# Changing a nanobody, step by step, against a Bosea DUF6894 protein

The starting design was a 126-residue nanobody directed at a DUF6894 domain-containing protein from Bosea. Its CDR2 loop lay across the target's strands and a neighbouring helix, with CDR1 and CDR3 alongside. All structures and outcomes here are computed predictions, unverified by experiment.

Target sequence: MPRYRFITNNGGDHAVEIECQDDKVAREEARKAFAEAAHDALVDADDFEMTMTVEAKGKVIYRARFSFDGGDVN

Starting nanobody: QVQLVESGGGLVQPGGSLRLSCAASGSNTRFLDSGWYRQAPGKQRELVAHILWVGLAGYADSVKGRFTISRDNAKNTVYLQMNSLKPEDTAVYYCNERYGTGSYGTPGDDGGYDSWGQGTQVTVSS

This is the structural model for those sequences.
């Protein structure tokens, strides 16, 4: 199976390589993980930004960004 | 900066199990990408397992199926569960945590930090 690199905002030196059947599966895995992490972050953080990219053979095939700015107002 | 405290090493017989822990403290501990590395005497430090803060994990071929990396975000702690240990797993195990401020579309290393633990010895011997 092809290998894909999964990269967060922390940079490619800490990327994870995972074998996926094809590009569609790799994008689905990234989206699922990103959505679950965004949910968890929203539970207890008011101000953050998250990014993720997926690379196949050195080419970006998927990217996501989520930013949130919440908080109480008077 | 992030400070790391490793624990869980020790002496174990072949076929045994150990669980390593790496507790992170300091600022920005929620969004750390984490890894376990090991270094045996006379060898280069090598990646064992790593986990992105979003939960995706990868493993060196030599440990696949035997080791599991996991993260407890509530405790800011990364674990390495090591099963079916072999003498060739004997090494000092180091945790590494990375925080970066990479941008959308071109993840980078601008303003990021690497933190390393001091290491915990794992010895697999009869």
């Amino acid at each position: 199976m092809p290998r894909y690199r999964f990269i967060t905002n922390n940079g490619g030196d800490h990327a994870v390589e995972i074998e996926c059947q094809d590009d569609k599966v790799a994008r689905e895995e990234a989206r699922k993980a990103f959505a679950e992490a965004a949910h968890d972050a929203l539970v207890d953080a008011d101000d953050f930004e998250m990014t993720m990219t997926v690379e196949a053979k050195g080419k970006v095939i998927y990217r996501a960004r989520f930013s949130f700015d919440g908080g109480d107002v008077n | 900066q992030v400070q790391l405290v490793e624990s869980g090493g020790g002496l174990v017989q072949p076929g045994g199990s150990l669980r390593l822990s790496c507790a992170a403290s300091g600022s920005n501990t929620r969004f750390l990408d984490s890894g376990w590395y090991r270094q045996a005497p006379g060898k280069q430090r090598e990646l064992v397992a790593h986990i992105l803060w979003v939960g995706l994990a990868g493993y060196a071929d030599s440990v696949k199926g035997r080791f599991t990396i996991s993260r407890d975000n509530a405790k800011n702690t990364v674990y390495l569960q090591m099963n079916s240990l072999k003498p060739e797993d004997t090494a000092v195990y180091y945790c590494n945590e990375r925080y970066g401020t990479g941008s959308y579309g071109t993840p980078g290393d601008d303003g990021g930090y690497d933190s390393w633990g001091q290491g915990t010895q794992v010895t697999v011997s009869s």

Numbering is sequential along each chain, not by an antibody scheme. Binder Leu52, Trp53, Val54 and Leu56 formed a hydrophobic patch, Arg30 made a salt bridge with target Asp44, and several residues hydrogen-bonded to target Asn10. Each step changed the best design so far.

## Step 1

Serine 34 was changed to threonine and alanine 57 to threonine. Ser34 had no lasting contact, and Ala57 grazed target Val16 and Ile18. In this variant, predicted recognition of the target was far poorer. No reliable pose emerged to explain why.

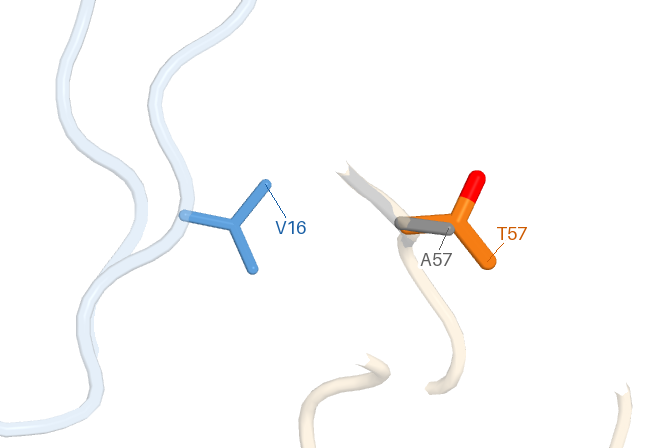
Alanine 57 to threonine on the earlier pose near target Val16, with the old side chain gray, the new orange and the target blue. Throughout, dashed lines are the polar contacts of just the one model drawn; only those that persist from model to model count as bonds in the text.

## Step 2

Phenylalanine 31 went to valine, threonine 101 to isoleucine and proline 107 to serine. Phe31 met target Phe48 and Asn10, Thr101 brushed target Asn9, and Pro107 had no partner. Modelled binding was greatly diminished. The pose was uncertain, but valine may be too short to reach Phe48.

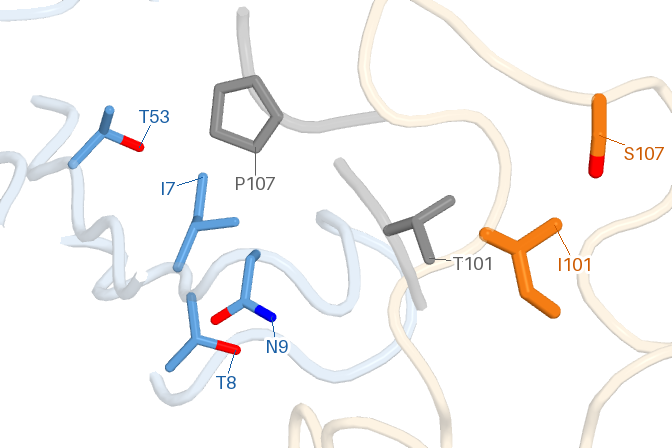
Proline 107 to serine and threonine 101 to isoleucine on the earlier pose, near target Thr8 and Asn9.

## Step 3

Leucine 52 went to phenylalanine, asparagine 96 to leucine and tyrosine 99 to serine. Leu52 rested on target Phe6, Thr8 and Val16, while the others skimmed target His14 and Asn10, respectively. Binding was expected to be far weaker than that of the best design so far. No dependable pose resulted; perhaps the rigid ring crowded the strands.

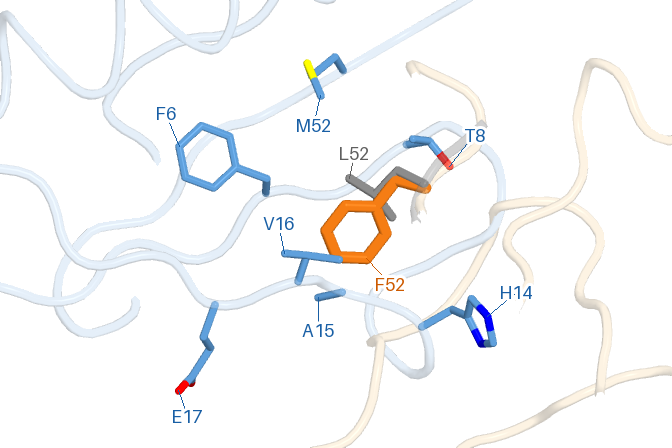
Leucine 52 to phenylalanine on the earlier pose, near target Phe6, Thr8 and Val16.

## Step 4

Leucine 52, on those same strands, went to isoleucine, glycine 105 to leucine and aspartate 109 to threonine. Gly105 had no partner, and Asp109 lay near target Asp13. The variant was predicted to be less able to bind. Its placement was unclear, but any relief of charge repulsion was apparently outweighed.

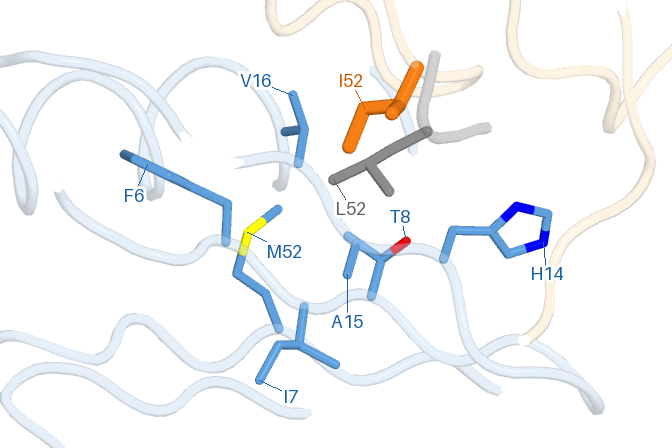
Leucine 52 to isoleucine near target Phe6, Thr8 and Val16.

## Step 5

Still on the starting design, tyrosine 99 went to lysine and tyrosine 104 to glycine. Only Tyr99 had touched the target, lightly, at Asn10. The changes seemed to leave predicted affinity higher, and were kept. Lys99 grazed target Asn10 and His14, Gly104 brushed target Asn9, and binder Trp53 gained a hydrogen bond to target Thr8. Shedding two little-used rings may have helped the binder settle.

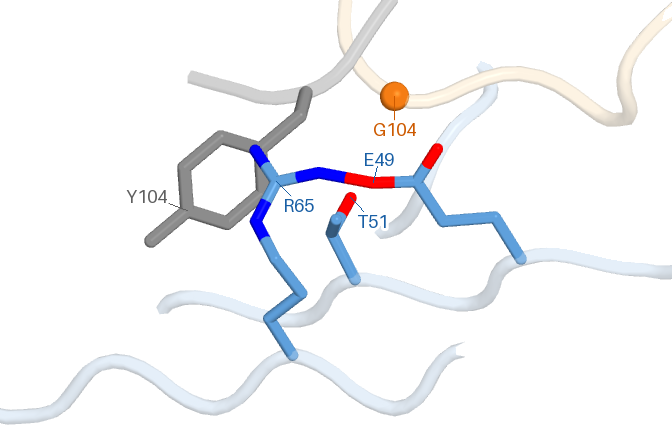
Tyrosine 104 to glycine near target Glu49, Thr51 and Arg65, with the old binder laid onto the new pose.

## Step 6

Leucine 32 went to glutamate and leucine 56 to arginine. Leu32 skimmed target Asn10, while Leu56 nestled against target Phe6, Ile18 and Ala33. What the pair produced was far weaker predicted binding. No convincing pose emerged, plausibly because charged arginine suits that greasy patch poorly.

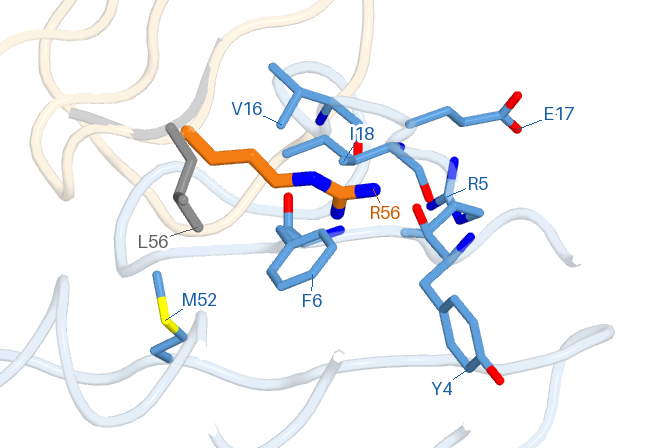
Leucine 56 to arginine on the earlier pose, near target Phe6 and Ile18.

## Step 7

Phenylalanine 31 went to valine, arginine 98 to serine and glycine 102 to proline. Phe31 met target Asn10, Ala41 and Phe48, Arg98 hydrogen-bonded to target His14, and Gly102 grazed the target around Asn10. Computed recognition in this variant was far poorer. The pose was unresolved; shorter side chains or proline's stiffness could be responsible.

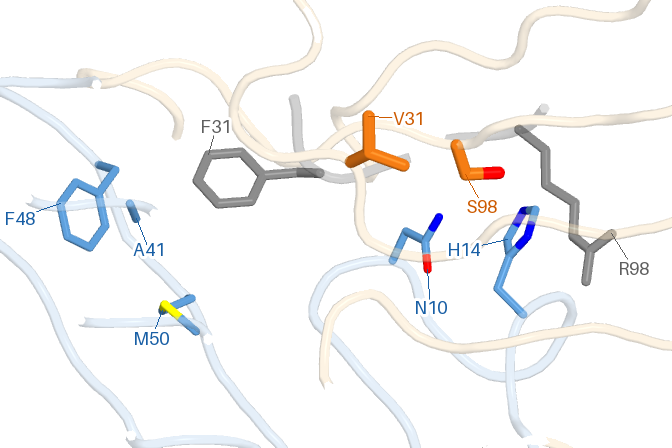
Arginine 98 to serine and phenylalanine 31 to valine near target Asn10, His14 and Phe48.

## Step 8

Here valine 54 to threonine, lysine 99 to asparagine and glycine 104 to arginine were examined. Val54 sat against target Thr8, Ala33, Ala37 and Met52; the others made only glancing contacts. Predicted binding was diminished. Arg104 formed salt bridges with target Asp47 and Asp69, but binder Phe31 lost its hydrogen bond to target Asn10. Thr54 kept most of the packing, though a hydroxyl among nonpolar neighbours was probably costly.

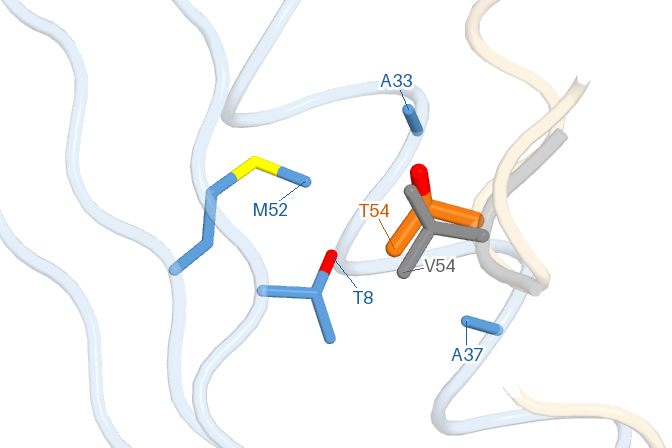
Valine 54 to threonine near target Ala33, Ala37 and Met52.

## Step 9

Threonine 29 went to isoleucine, threonine 101 to serine and glycine 102 to serine. Thr29 had no partner, and the others brushed the target around Asn10. Binding was expected to be stronger, making this the best design so far. The pose shifted: Ser101 paired its backbone with that of target Asp13, and binder Asp33 traded a hydrogen bond with target Asn10 for one with His14. The pairing may have anchored CDR3.

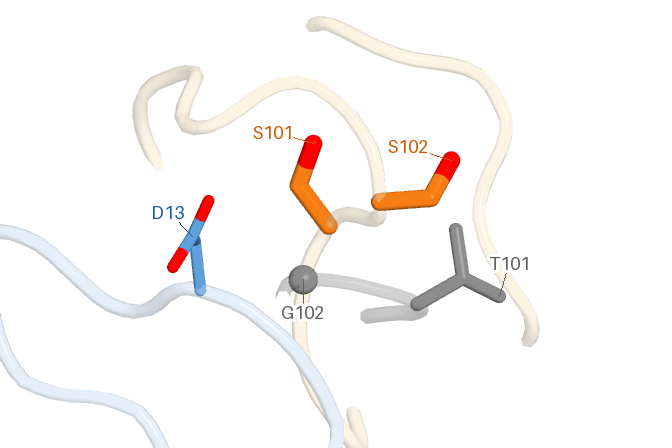
Glycine 102 and threonine 101 to serine near target Asp13, with the old binder laid onto the new pose.

## Step 10

Phenylalanine 31 went to leucine, glycine 55 to lysine and glycine 100 to aspartate. Phe31 met target Asn10 and Phe48, Gly55 had no partner, and Gly100 skimmed target Asp13 and His14. The variant was predicted to be better able to bind, and was carried forward. Leu31 preserved both contacts, Lys55 formed a salt bridge with Glu36 on the target's acidic helix, and Asp100 lay against target Gly12 and Asp13. Either addition could have helped.

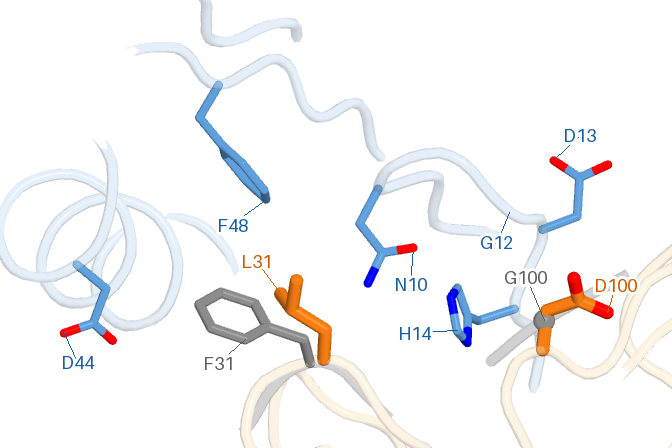
Phenylalanine 31 to leucine and glycine 100 to aspartate near target Gly12, Asp13 and Phe48.

## Step 11

Leucine 52 went to threonine, tryptophan 53 to tyrosine and alanine 57 to leucine. Leu52 covered target His14 through Val16, and Ala57 grazed target Val16 and Ile18. Trp53 hydrogen-bonded to target Thr8 amid neighbours including Ala37, Phe48 and Met50. The changes seemed to leave modelled affinity far lower. No reliable pose remained, perhaps because smaller, more polar residues at 52 and 53 underfilled the interface.

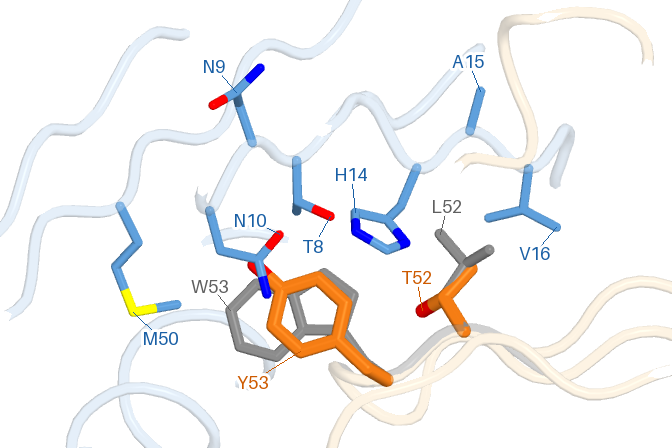
Tryptophan 53 to tyrosine and leucine 52 to threonine near target Thr8, His14 and Met50.

## Step 12

Aspartate 33 went to methionine, alanine 57 to histidine and serine 101 to arginine. Asp33 hydrogen-bonded to target His14 and Ser101 to the backbone of target Asp13 and Ala15; Ala57 sat as before. The result was far weaker predicted binding. Placement was uncertain, but bulkier residues may have disrupted those bonds.

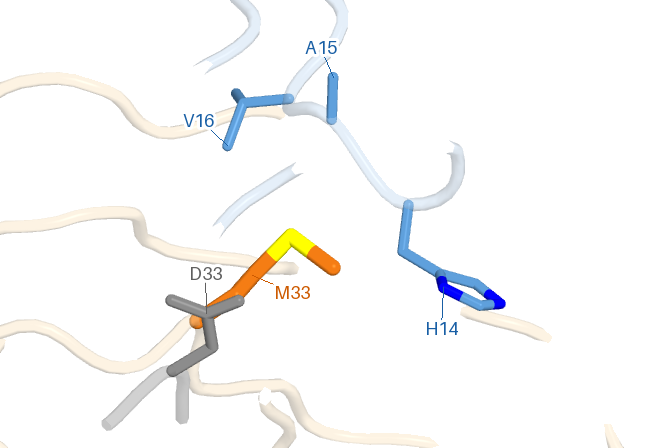
Aspartate 33 to methionine near target His14, Ala15 and Val16.

## Step 13

Valine 54 went to threonine and alanine 57 to lysine. Val54 rested on target Thr8, Ala37 and Met52, and Ala57 skimmed target Val16 and Ile18. In this variant, predicted recognition was far poorer. Lys57 gained no contacts, Thr54 lost target Met52, and binder Leu31 lost target Asn10 and Phe48. As in step 8, polarity at 54 was a plausible cause.

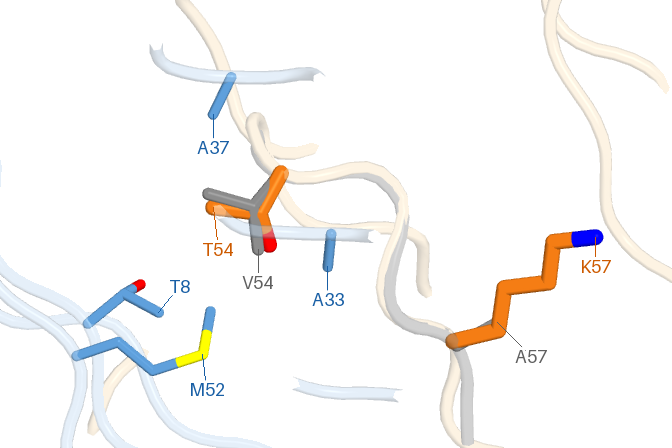
Valine 54 to threonine and alanine 57 to lysine, with target Thr8, Ala37 and Met52.

## Step 14

Here aspartate 33 to tryptophan, serine 101 to glycine and glycine 105 to methionine were examined. Asp33 and Ser101 held the bonds described in step 12, and Gly105 brushed target Ala15. Computed binding was greatly diminished. In a shifted pose, Trp33 hydrogen-bonded to target Ala15 and Gly101 to target Gly11, while binder Leu31 lost both partners and Leu52 left target His14. The large indole may have displaced the binder.

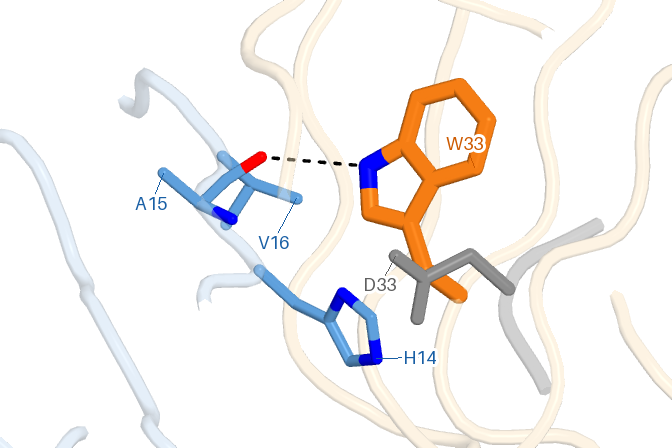
Aspartate 33 to tryptophan near target His14, Ala15 and Val16.

## Step 15

Alanine 57 went to threonine, aspartate 100 to glycine and glycine 104 to tyrosine. Ala57 grazed target Val16 and Ile18, Asp100 lay against target Gly12 and Asp13, and Gly104 skimmed target Ala15. Binding was expected to be far weaker. Yet Thr57 kept its light contacts, Gly100 hydrogen-bonded to target Asn10, Tyr104 met target Glu49, and binder Lys55 gained a salt bridge with target Asp40. The contacts did not explain the drop.

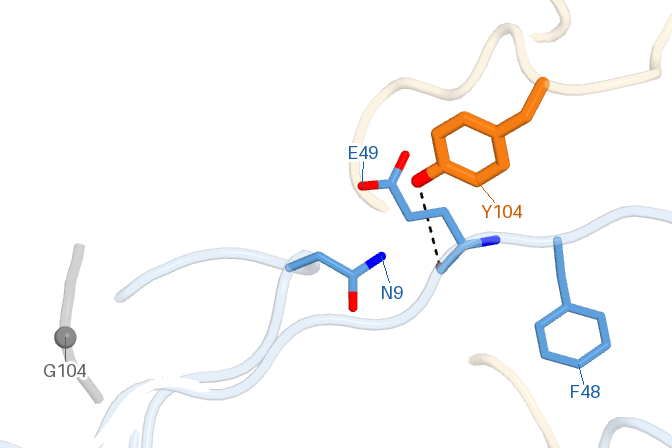
Glycine 104 to tyrosine near target Phe48 and Glu49, with the old binder laid onto the new pose.

## Step 16

Arginine 98 went to glutamine, serine 102 to glycine and aspartate 110 to asparagine. Only Ser102 had a lasting contact, a backbone hydrogen bond with target Asp13. The variant was predicted to be better able to bind, and was kept. Gly102 paired with the backbones of both target Asp13 and Ala15, possibly helped by glycine's flexibility, although binder Asp100 now sat near the like charge of Asp13.

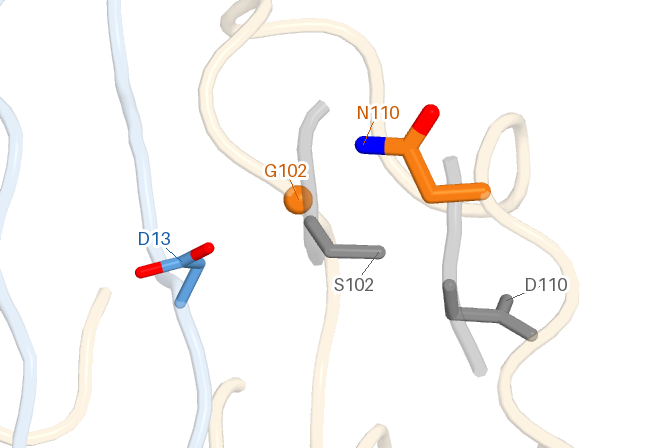
Serine 102 to glycine and aspartate 110 to asparagine, with target Asp13.

## What the predictions favor

Step 16 gave the best design overall, predicted to bind far better than the start. It accumulated the changes from steps 5, 9, 10 and 16, with position 102 returning to glycine.

Final nanobody: QVQLVESGGGLVQPGGSLRLSCAASGSNIRLLDSGWYRQAPGKQRELVAHILWVKLAGYADSVKGRFTISRDNAKNTVYLQMNSLKPEDTAVYYCNEQKDSGSGGTPGDNGGYDSWGQGTQVTVSS

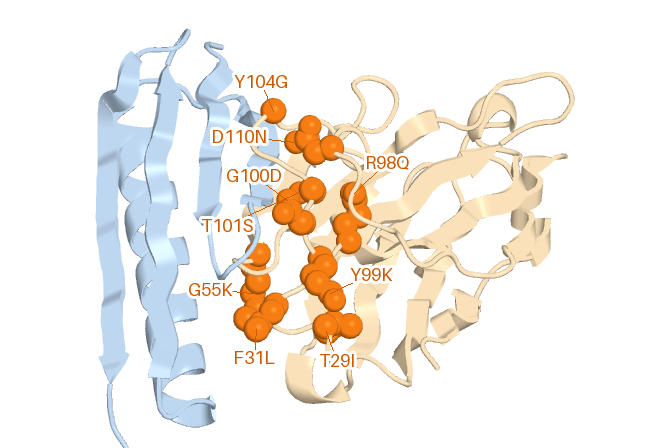
The final complex, with the target pale blue, the binder pale orange and side chains differing from the start as orange spheres.

Changes always came in groups, so single-position lessons are inferences. The predictions favor a hydrophobic CDR2 across the target's strands and helix: leucine at 52 and 56, tryptophan at 53 and valine at 54. In CDR1, they favor leucine or phenylalanine at 31 to reach target Phe48, and aspartate at 33 to bond with target His14. Binder Arg30 and Lys55 complement the acidic helix, while small residues at 101 and 102 suit backbone pairing with target Asp13 and Ala15.

The predictions argue against polar replacements in the hydrophobic patch, valine at 31, bulk at 33 and anything larger than alanine at 57. Even hydrophobic substitutes for Leu52 appeared only in poorer variants, and extra salt bridges did not guarantee a better design.